The target is diphthamide biosynthesis protein 3 from Basidiomycota: MPRPNYYDEVELEDMSYDEERDLFHYPCPCGDRFEITRIQLKDAEDVARCPSCSLIIRVVFDPLDFEEDDDVAPASQIATSATPVAQAA

The starting antibody Fv, numbered sequentially along each chain, was: VH: EVQLVESGGGLVQPGGSLRLSCAASGFTINDGIIHWVRQAPGKGLEWVASIFLKVGGTYYADSVKGRFTISADTSKNTAYLQMNSLRAEDTAVYYCARSSPFFGEIGPHAFDYWGQGTLVTVSS VL: DIQMTQSPSSLSASVGDRVTITCRASQSISYRLAWYQQKPGKAPKLLIYSATSLQSGVPSRFSGSRSGTDFTLTISSLQPEDFATYYCQQVNITTLRITFGQGTKVEIK

This is the structural model for those sequences.
Amino acid sequence: MPRPNYYDEVELEDMSYDEERDLFHYPCPCGDRFEITRIQLKDAEDVARCPSCSLIIRVVFDPLDFEEDDDVAPASQIATSATPVAQAA
Amino acid sequence: EVQLVESGGGLVQPGGSLRLSCAASGFTINDGIIHWVRQAPGKGLEWVASIFLKVGGTYYADSVKGRFTISADTSKNTAYLQMNSLRAEDTAVYYCARSSPFFGEIGPHAFDYWGQGTLVTVSS
Amino acid sequence: DIQMTQSPSSLSASVGDRVTITCRASQSISYRLAWYQQKPGKAPKLLIYSATSLQSGVPSRFSGSRSGTDFTLTISSLQPEDFATYYCQQVNITTLRITFGQGTKVEIK
């Protein structure tokens, strides 16, 4: 598989955070910004994209910074929680 | 093999105009960023202008903004520097150089290939 | 604009000496610094990119380091072909404006 043509690699700590949109952004040479959401980072995505041009950057980050959801129940616990309530009884 | 060849330098009077060319081979200029860097006799390197064709961007040092125009002709794989309202302090060897804007080992911020330069002399 | 303060402006050294050249950026530039070597009458040649990475074909006696906004080029054992002028260079990724240090001339003692 060919590697993506990243414009640059950027460390997440060098990006700015937008609380209202829950995303990180970094200036693009086209005049707009590269963007990547917190949800994308939690999903282990590492590509920030510019909405105005075709450039992309690779975001370098520590996945452990997004382990706040490590306590989320496994899929088996979710399935157990979906067990029907017999009280209809 | 990547090569950059500058041409168009010469002697010009103050207030005059000159156009420099940077002919590229071994890569397509639409896939790179082309820079002009000048060096006055006995002095250091000074960035002049850059063109990033992929995003349509042109960028200028404050010392030349409004007087110089960087452009390119992709069919000739050549970048140009149009220099107007020339001053004695514009006297220098003018180099063109390339950075690679796409992800790789070097990235967009270092100039991995340079031409050999063309001399511009602005003298009355 | 980001200023690059390079020091020293010149130095004299003997073959075999360890040579250290520094550049200081006026604000953070992350790792986006390059070092170039220029010999008289020639175009500059890239030595180091991304502050510490050695360009292909450059001898391993050249190395770069970073501490905050302070950047260092080191030649561990100076060779006769290393007598040249050295420049650091940054790119402001936001504005794409570029600044060079004023240069360091390395001369034979």

All structures and binding effects described here were computed, not measured.

The first variant combined heavy-chain Ile33Leu and Phe52Ser with light-chain Arg32Gly and Ile93Leu. Ile33 had no stable contact, Phe52 lay against target Tyr7, Pro29 and Leu55, and Ile93 against target Tyr7 and Tyr26. Arg32 formed a salt bridge with target Asp8 and hydrogen-bonded to the Glu9 backbone. The set was computed to be strongly unfavorable. No reliable binding pose emerged, perhaps because a ring and a charge pair disappeared together.

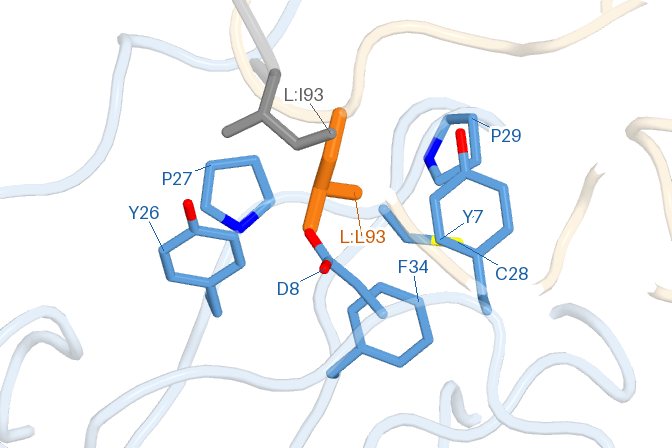
Light-chain Ile93Leu is shown near target Tyr7, Tyr26 and Pro27, with the old side chain gray, the new one orange and target residues blue. The close-ups each come from a single predicted structure, whose polar contacts are dashed; a bond that most other predictions lack is treated as absent in the text.

Heavy-chain Phe52Ile and Phe102Ser came with light-chain Leu96Tyr. In the parent, still the starting design, Phe102 in CDR-H3 touched target Asn5, and Leu96 in CDR-L3 met Pro29, as did Phe52. The computed effect was strongly unfavorable. The complex could not be modelled confidently, possibly because both partners of target Pro29 changed shape.

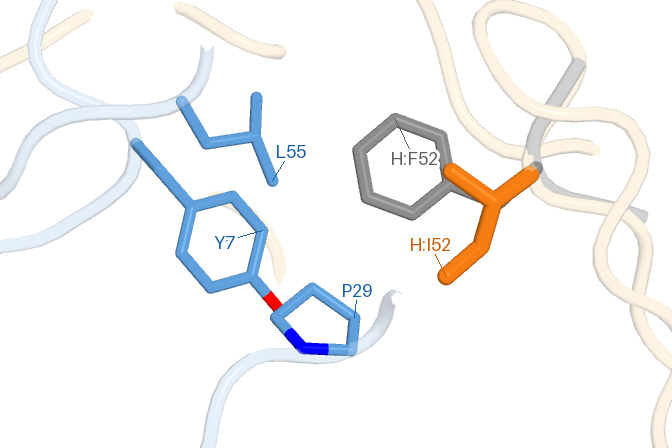
Heavy-chain Phe52Ile is overlaid on the parent's pose near target Tyr7, Pro29 and Leu55.

Next came heavy-chain Val55Asn, Pro101Ala and Phe103Ser. Val55 rested on target Cys30, Cys53 and Leu55, and Pro101 on Tyr7. Phe103 lay against target Tyr6 and Glu9, and its backbone hydrogen-bonded to that of Tyr6. This variant was computed to be highly unfavorable. Its placement was uncertain, plausibly because smaller or more polar side chains gave up nonpolar contact.

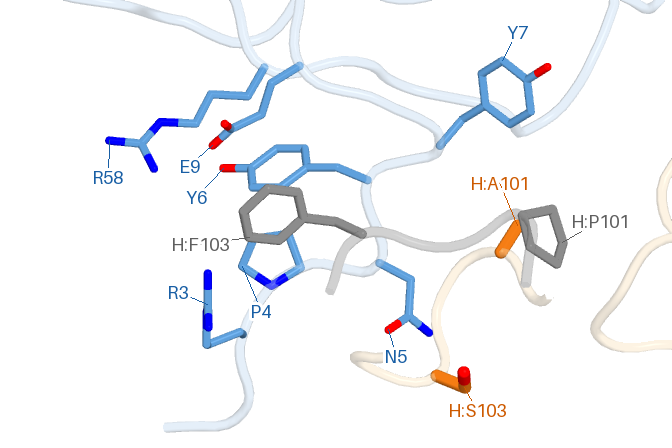
Heavy-chain Phe103Ser and Pro101Ala are overlaid on the parent's pose near target Tyr6, Tyr7 and Glu9.

Heavy-chain Phe102Ile and Phe103Asn replaced the rings beside target Asn5, Tyr6 and Glu9, while light-chain Ser30Ala altered a residue with no stable contact. Together they were computed to be unfavorable. Ile102 only grazed target Asn5, Tyr6 and Leu55, and Ala30 stayed unengaged. Asn103 hydrogen-bonded to target Asn5, which probably did not repay the lost packing and backbone bond at Tyr6.

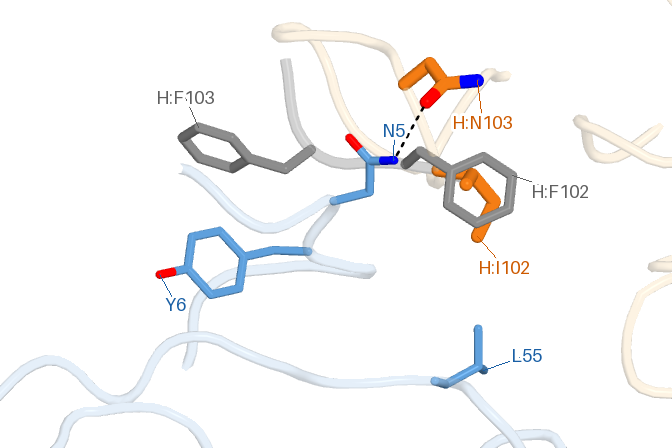
Heavy-chain Phe103Asn and Phe102Ile are shown near target Asn5, Tyr6 and Leu55, with the parent overlaid on the new pose.

Heavy-chain Phe52Lys and Phe102Leu, with light-chain Ser30Thr, changed the ring on target Tyr7, Pro29 and Leu55, the ring on Asn5, and the unengaged serine. The result was computed to be strongly unfavorable. No dependable pose was found; burying lysine's charge among nonpolar residues would likely be costly.

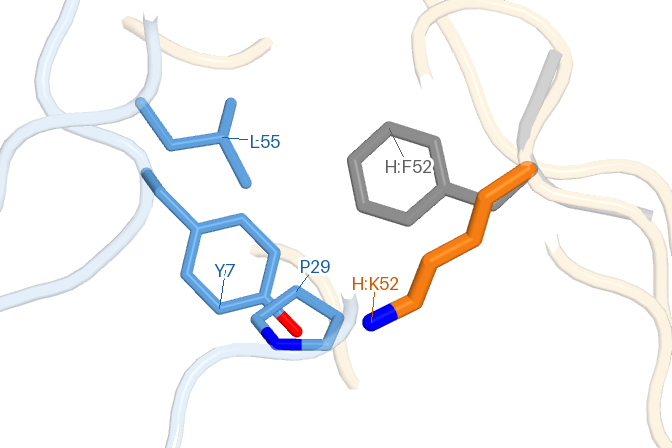
Heavy-chain Phe52Lys is overlaid on the parent's pose near target Tyr7, Pro29 and Leu55.

Another variant joined heavy-chain Val55Tyr, Phe103Ile and Pro108Leu to light-chain Tyr31Ser. Val55 had met the target's Cys30 and Cys53, Phe103 its Tyr6 and Glu9, and Pro108 its Tyr7; Tyr31 had no lasting partner. Computation rated this very unfavorable. The pose was unresolved, and crowding at heavy-chain 55 or 108 is one possible cause.

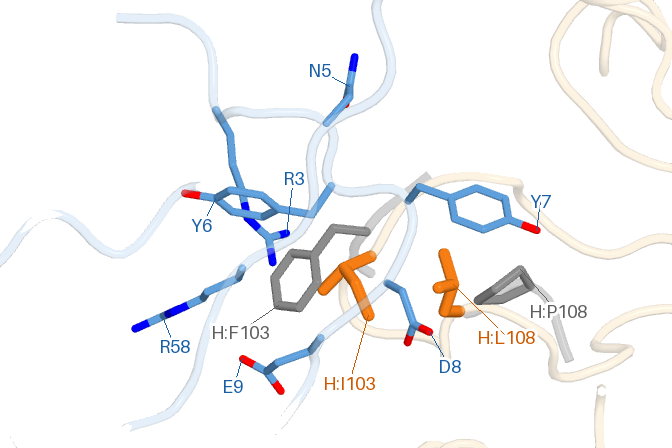
Heavy-chain Phe103Ile and Pro108Leu are shown near target Tyr6, Tyr7 and Glu9.

Heavy-chain Phe52Val and Pro108Val and light-chain Leu96Phe all changed residues touching target Tyr7 or Pro29. They were computed to be strongly unfavorable. No convincing complex formed, suggesting that this patch needs a particular shape as well as hydrophobicity.

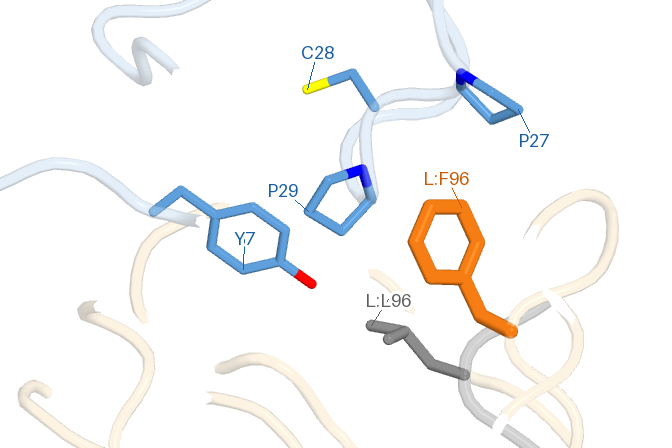
Light-chain Leu96Phe is shown near target Tyr7, Pro27 and Pro29.

Heavy-chain Phe52Glu and Phe102Gln accompanied light-chain Thr94Ile and Leu96Phe. The phenylalanines had covered target Tyr7, Pro29, Leu55 and Asn5, while Thr94 met Pro27 and Leu96 met Pro29. Again the computed outcome was highly unfavorable. No pose could be trusted, and a carboxylate probably suited the nonpolar patch poorly.

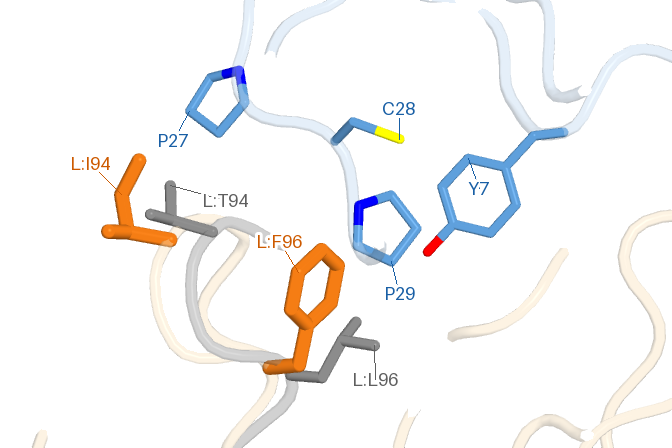
Light-chain Thr94Ile and Leu96Phe are overlaid on the parent's pose near target Pro27 and Pro29.

Heavy-chain Phe52Trp and Val55Pro changed the CDR-H2 residues that shared target Leu55. The pair was computed to be very unfavorable. The model gave no clear placement; tryptophan may have been too large, or proline may have distorted the loop.

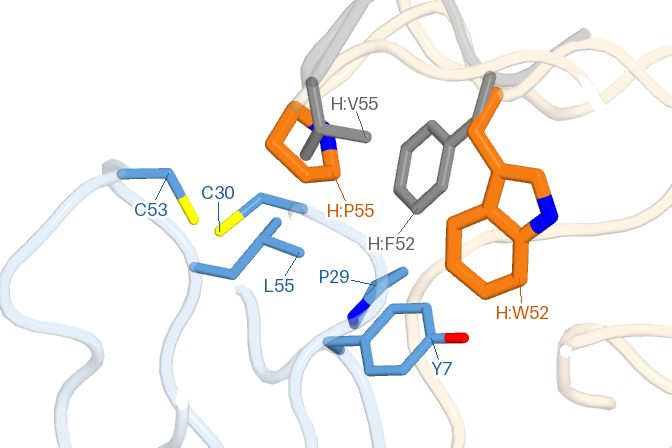
Heavy-chain Val55Pro and Phe52Trp are overlaid on the parent's pose near target Pro29, Cys30, Cys53 and Leu55.

Heavy-chain Pro101Ile, at a contact with target Tyr7, was paired with light-chain Ser30Lys, at the unengaged CDR-L1 serine. This was computed to be favorable, and the variant became the parent. Lys30 formed salt bridges with target Glu11 and Asp14, and light-chain Tyr31 gained a hydrogen bond to Asp8. Ile101 only brushed target Tyr6 and Tyr7, so reaching an unused acidic patch was the likelier benefit.

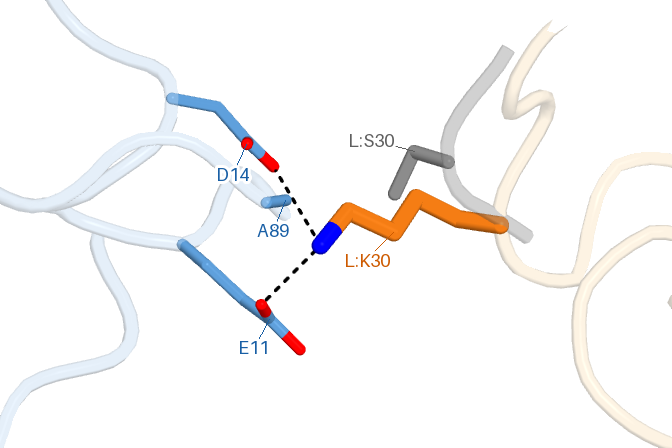
Light-chain Ser30Lys is shown near target Glu11 and Asp14.

Heavy-chain Ile101Gln and Phe103Met then came with light-chain Lys30Glu. Ile101 had made little contact, Phe103 now lay on target Tyr6, Asp8 and Glu9, and Lys30 paired with Glu11 and Asp14. The combination was computed to be strongly unfavorable. Gln101 remained marginal, and Met103 kept the backbone bond but lost target Glu9. Glu30 sat near target Asp14, probably turning attraction into repulsion.

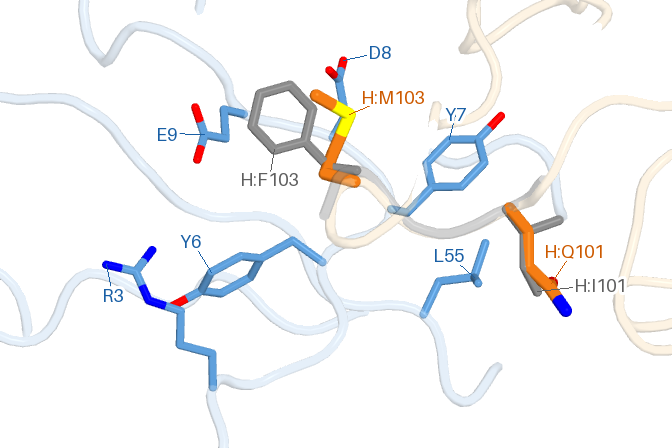
Heavy-chain Phe103Met and Ile101Gln are shown near target Tyr6, Tyr7, Asp8 and Glu9.

Heavy-chain Val55Ile and Phe103Glu were tried with light-chain Tyr31Asn. Val55 had touched target Cys30, Cys53 and Leu55, Phe103 had covered Tyr6, Asp8 and Glu9, and Tyr31 had bonded to Asp8. Computed to be favorable, this variant became the parent. Ile55 added target Pro29, and Glu103 kept the backbone bond and paired with target Arg3, though close to the like-charged Glu9. Heavy-chain Ile101 and Phe102 gained packing on target Tyr7 and Tyr6, respectively. These gains apparently outweighed light-chain losses: Asn31 had no partner, Lys30 released target Glu11, Arg32 the Glu9 backbone, and Thr94 Pro27.

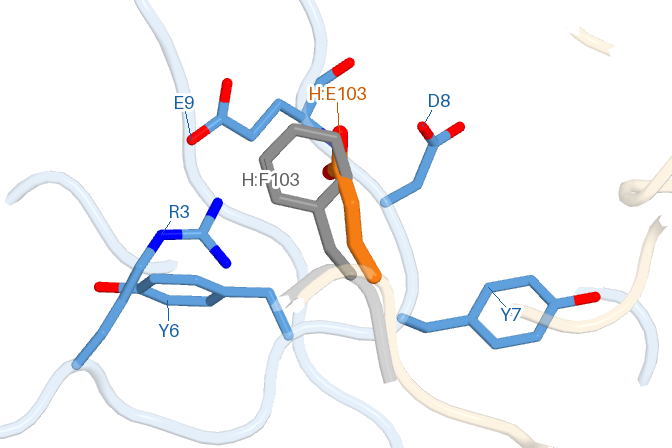
Heavy-chain Phe103Glu is shown near target Arg3, Tyr6 and Glu9.

Heavy-chain Glu103Ile replaced the partner of target Arg3, alongside light-chain Asn92Asp and Ile93Val. Asn92 had no stable contact, while Ile93 touched target Tyr7 and Asp8 and made a backbone hydrogen bond to Tyr7. The computed effect was favorable, and all three were carried forward. Ile103 kept the backbone bond and lay on target Tyr6, Asp8 and Glu9, plausibly relieving repulsion. Val93 retained target Tyr7, and Asp92 stayed free. Light-chain Lys30 and Thr94 regained target Glu11 and Pro27, although heavy-chain Ile101 slipped off Tyr7. Ile103 had also appeared in an earlier, unfavorable variant, so its context evidently mattered.

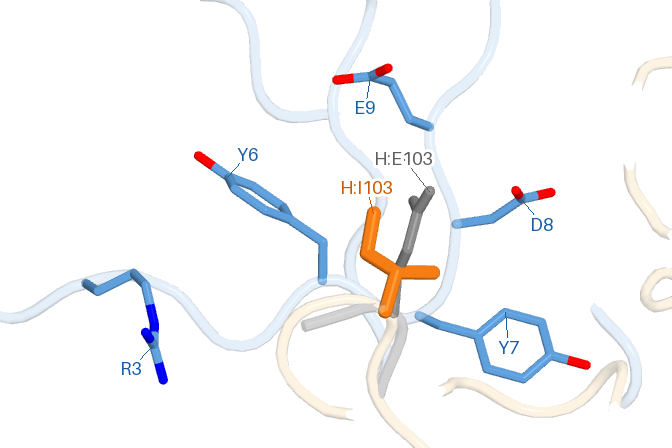
Heavy-chain Glu103Ile is shown near target Arg3, Tyr6, Asp8 and Glu9.

Heavy-chain Phe102Ile and Ile103Asn altered the residues along target Asn5, Tyr6, Asp8 and Glu9, and light-chain Arg32Tyr replaced the salt-bridge partner of Asp8. The variant was computed to be highly unfavorable. Ile102 and Asn103 made only glancing contacts, without the backbone bond, and Tyr32 offered target Asp8 just a neutral hydrogen bond. Light-chain Lys30 lost target Glu11 while gaining a bond to Tyr26. Looser packing and fewer charge pairs probably both contributed.

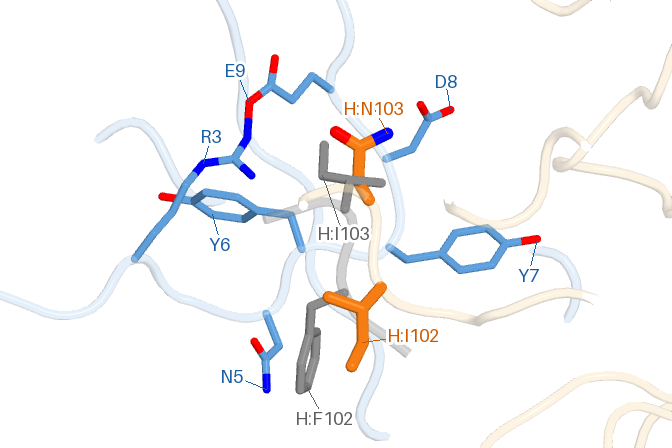
Heavy-chain Ile103Asn and Phe102Ile are shown near target Arg3, Asn5 and Tyr6.

Heavy-chain Ile103Tyr and Pro108Tyr came with light-chain Lys30Ser and Thr94Tyr. On the target, Ile103 had covered Tyr6, Asp8 and Glu9, Pro108 Tyr7, Lys30 Glu11 and Asp14, and Thr94 Tyr26 and Pro27. These were computed to be strongly unfavorable. Tyr103 kept the backbone bond but no longer lay on target Tyr6, Tyr94 retained only Pro27, and Tyr108 added a hydrogen bond to Asp8. Ser30 reached nothing, and light-chain Arg32 and Val93 lost their bonds to target Asp8 and Tyr7. The added packing probably could not replace the salt bridges.

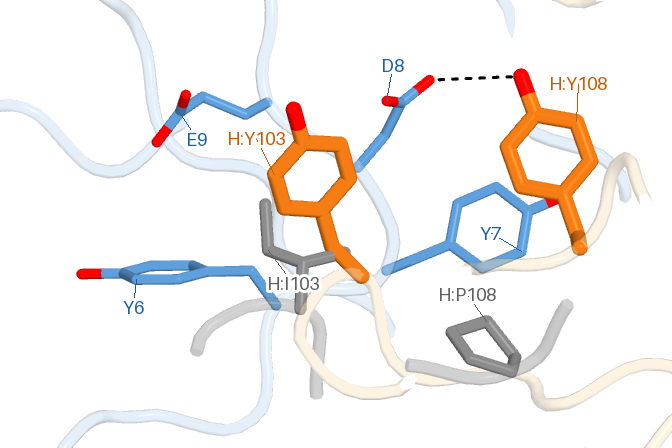
Heavy-chain Ile103Tyr and Pro108Tyr are shown near target Tyr6, Tyr7, Asp8 and Glu9.

Heavy-chain Lys54Leu, Phe102Tyr and Phe111Leu were combined with light-chain Val91Met. Lys54 had skimmed target Ser54, Phe102 lay on Asn5 and Tyr6, and the others had no stable contact. The set was computed to be favorable and gave the next parent. Tyr102 preserved the ring's contacts, Leu54 lightly touched target Ser54 and Leu55, and Leu111 and Met91 stayed unengaged. Light-chain Leu96 regained target Pro29, but such small changes do not clearly explain the gain.

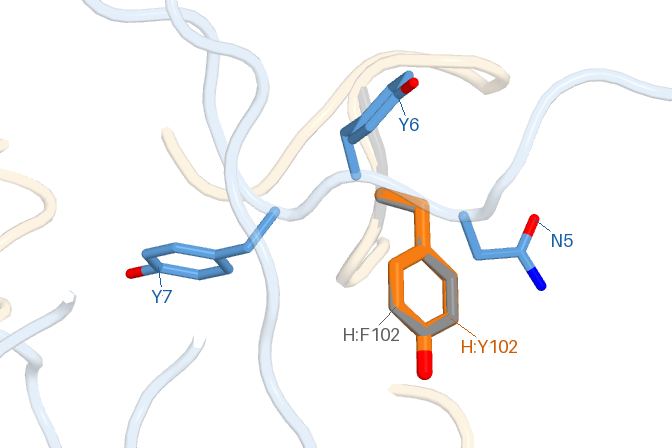
Heavy-chain Phe102Tyr is shown near target Asn5, Tyr6 and Tyr7.

Heavy-chain Phe52Thr and Leu54Tyr replaced the ring on target Tyr7 and Leu55 and the light contact with Ser54 and Leu55. Their computed effect was very unfavorable, and the parent was kept. No reliable pose remained, as with every other replacement of Phe52, suggesting that its size and shape mattered.

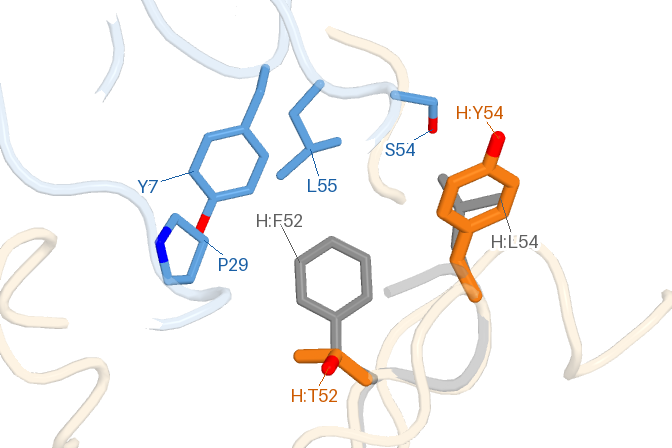
Heavy-chain Phe52Thr and Leu54Tyr are overlaid on the parent's pose near target Tyr7, Pro29, Ser54 and Leu55.

The best design carried heavy-chain Lys54Leu, Val55Ile, Pro101Ile, Phe102Tyr, Phe103Ile and Phe111Leu, and light-chain Ser30Lys, Tyr31Asn, Val91Met, Asn92Asp and Ile93Val. It was computed to be far more favorable than the start, with a confidently modelled interface: VH: EVQLVESGGGLVQPGGSLRLSCAASGFTINDGIIHWVRQAPGKGLEWVASIFLLIGGTYYADSVKGRFTISADTSKNTAYLQMNSLRAEDTAVYYCARSSIYIGEIGPHALDYWGQGTLVTVSS VL: DIQMTQSPSSLSASVGDRVTITCRASQSIKNRLAWYQQKPGKAPKLLIYSATSLQSGVPSRFSGSRSGTDFTLTISSLQPEDFATYYCQQMDVTTLRITFGQGTKVEIK

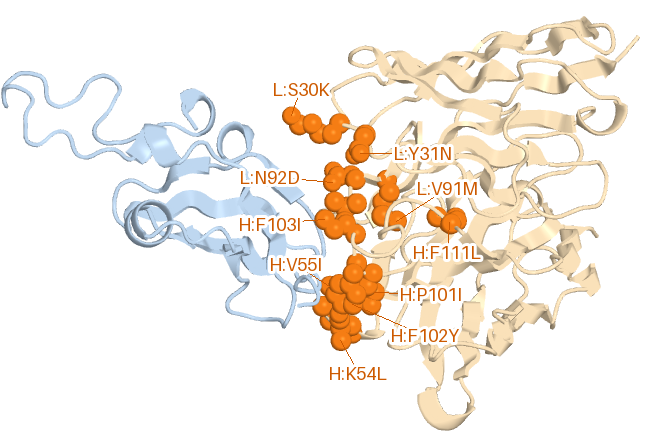
The final complex is shown with the target pale blue, the binder pale orange and side chains that differ from the start as orange spheres.

No substitution was tested alone, so the lessons are inferences. The predictions favor closely fitted nonpolar side chains around target Tyr7, Pro29, Cys30, Cys53 and Leu55: heavy-chain Phe52, Ile55 and Pro108, and light-chain Val93 and Leu96. Beside them, heavy-chain Tyr59 bonds to the target's Pro29 backbone, and light-chain Thr94 covers target Tyr26 and Pro27. Along target Asn5 and Tyr6, they favor an aromatic ring at heavy-chain 102 and a residue at 103, such as isoleucine, that preserves the backbone hydrogen bond. Against the target's acids, they favor positive charge, with light-chain Arg32 at Asp8 and Lys30 at Glu11 and Asp14. They argue against removing or reversing those charges, replacing heavy-chain Phe52, placing asparagine at heavy-chain 103, or adding bulk at heavy-chain 108 or light-chain 96.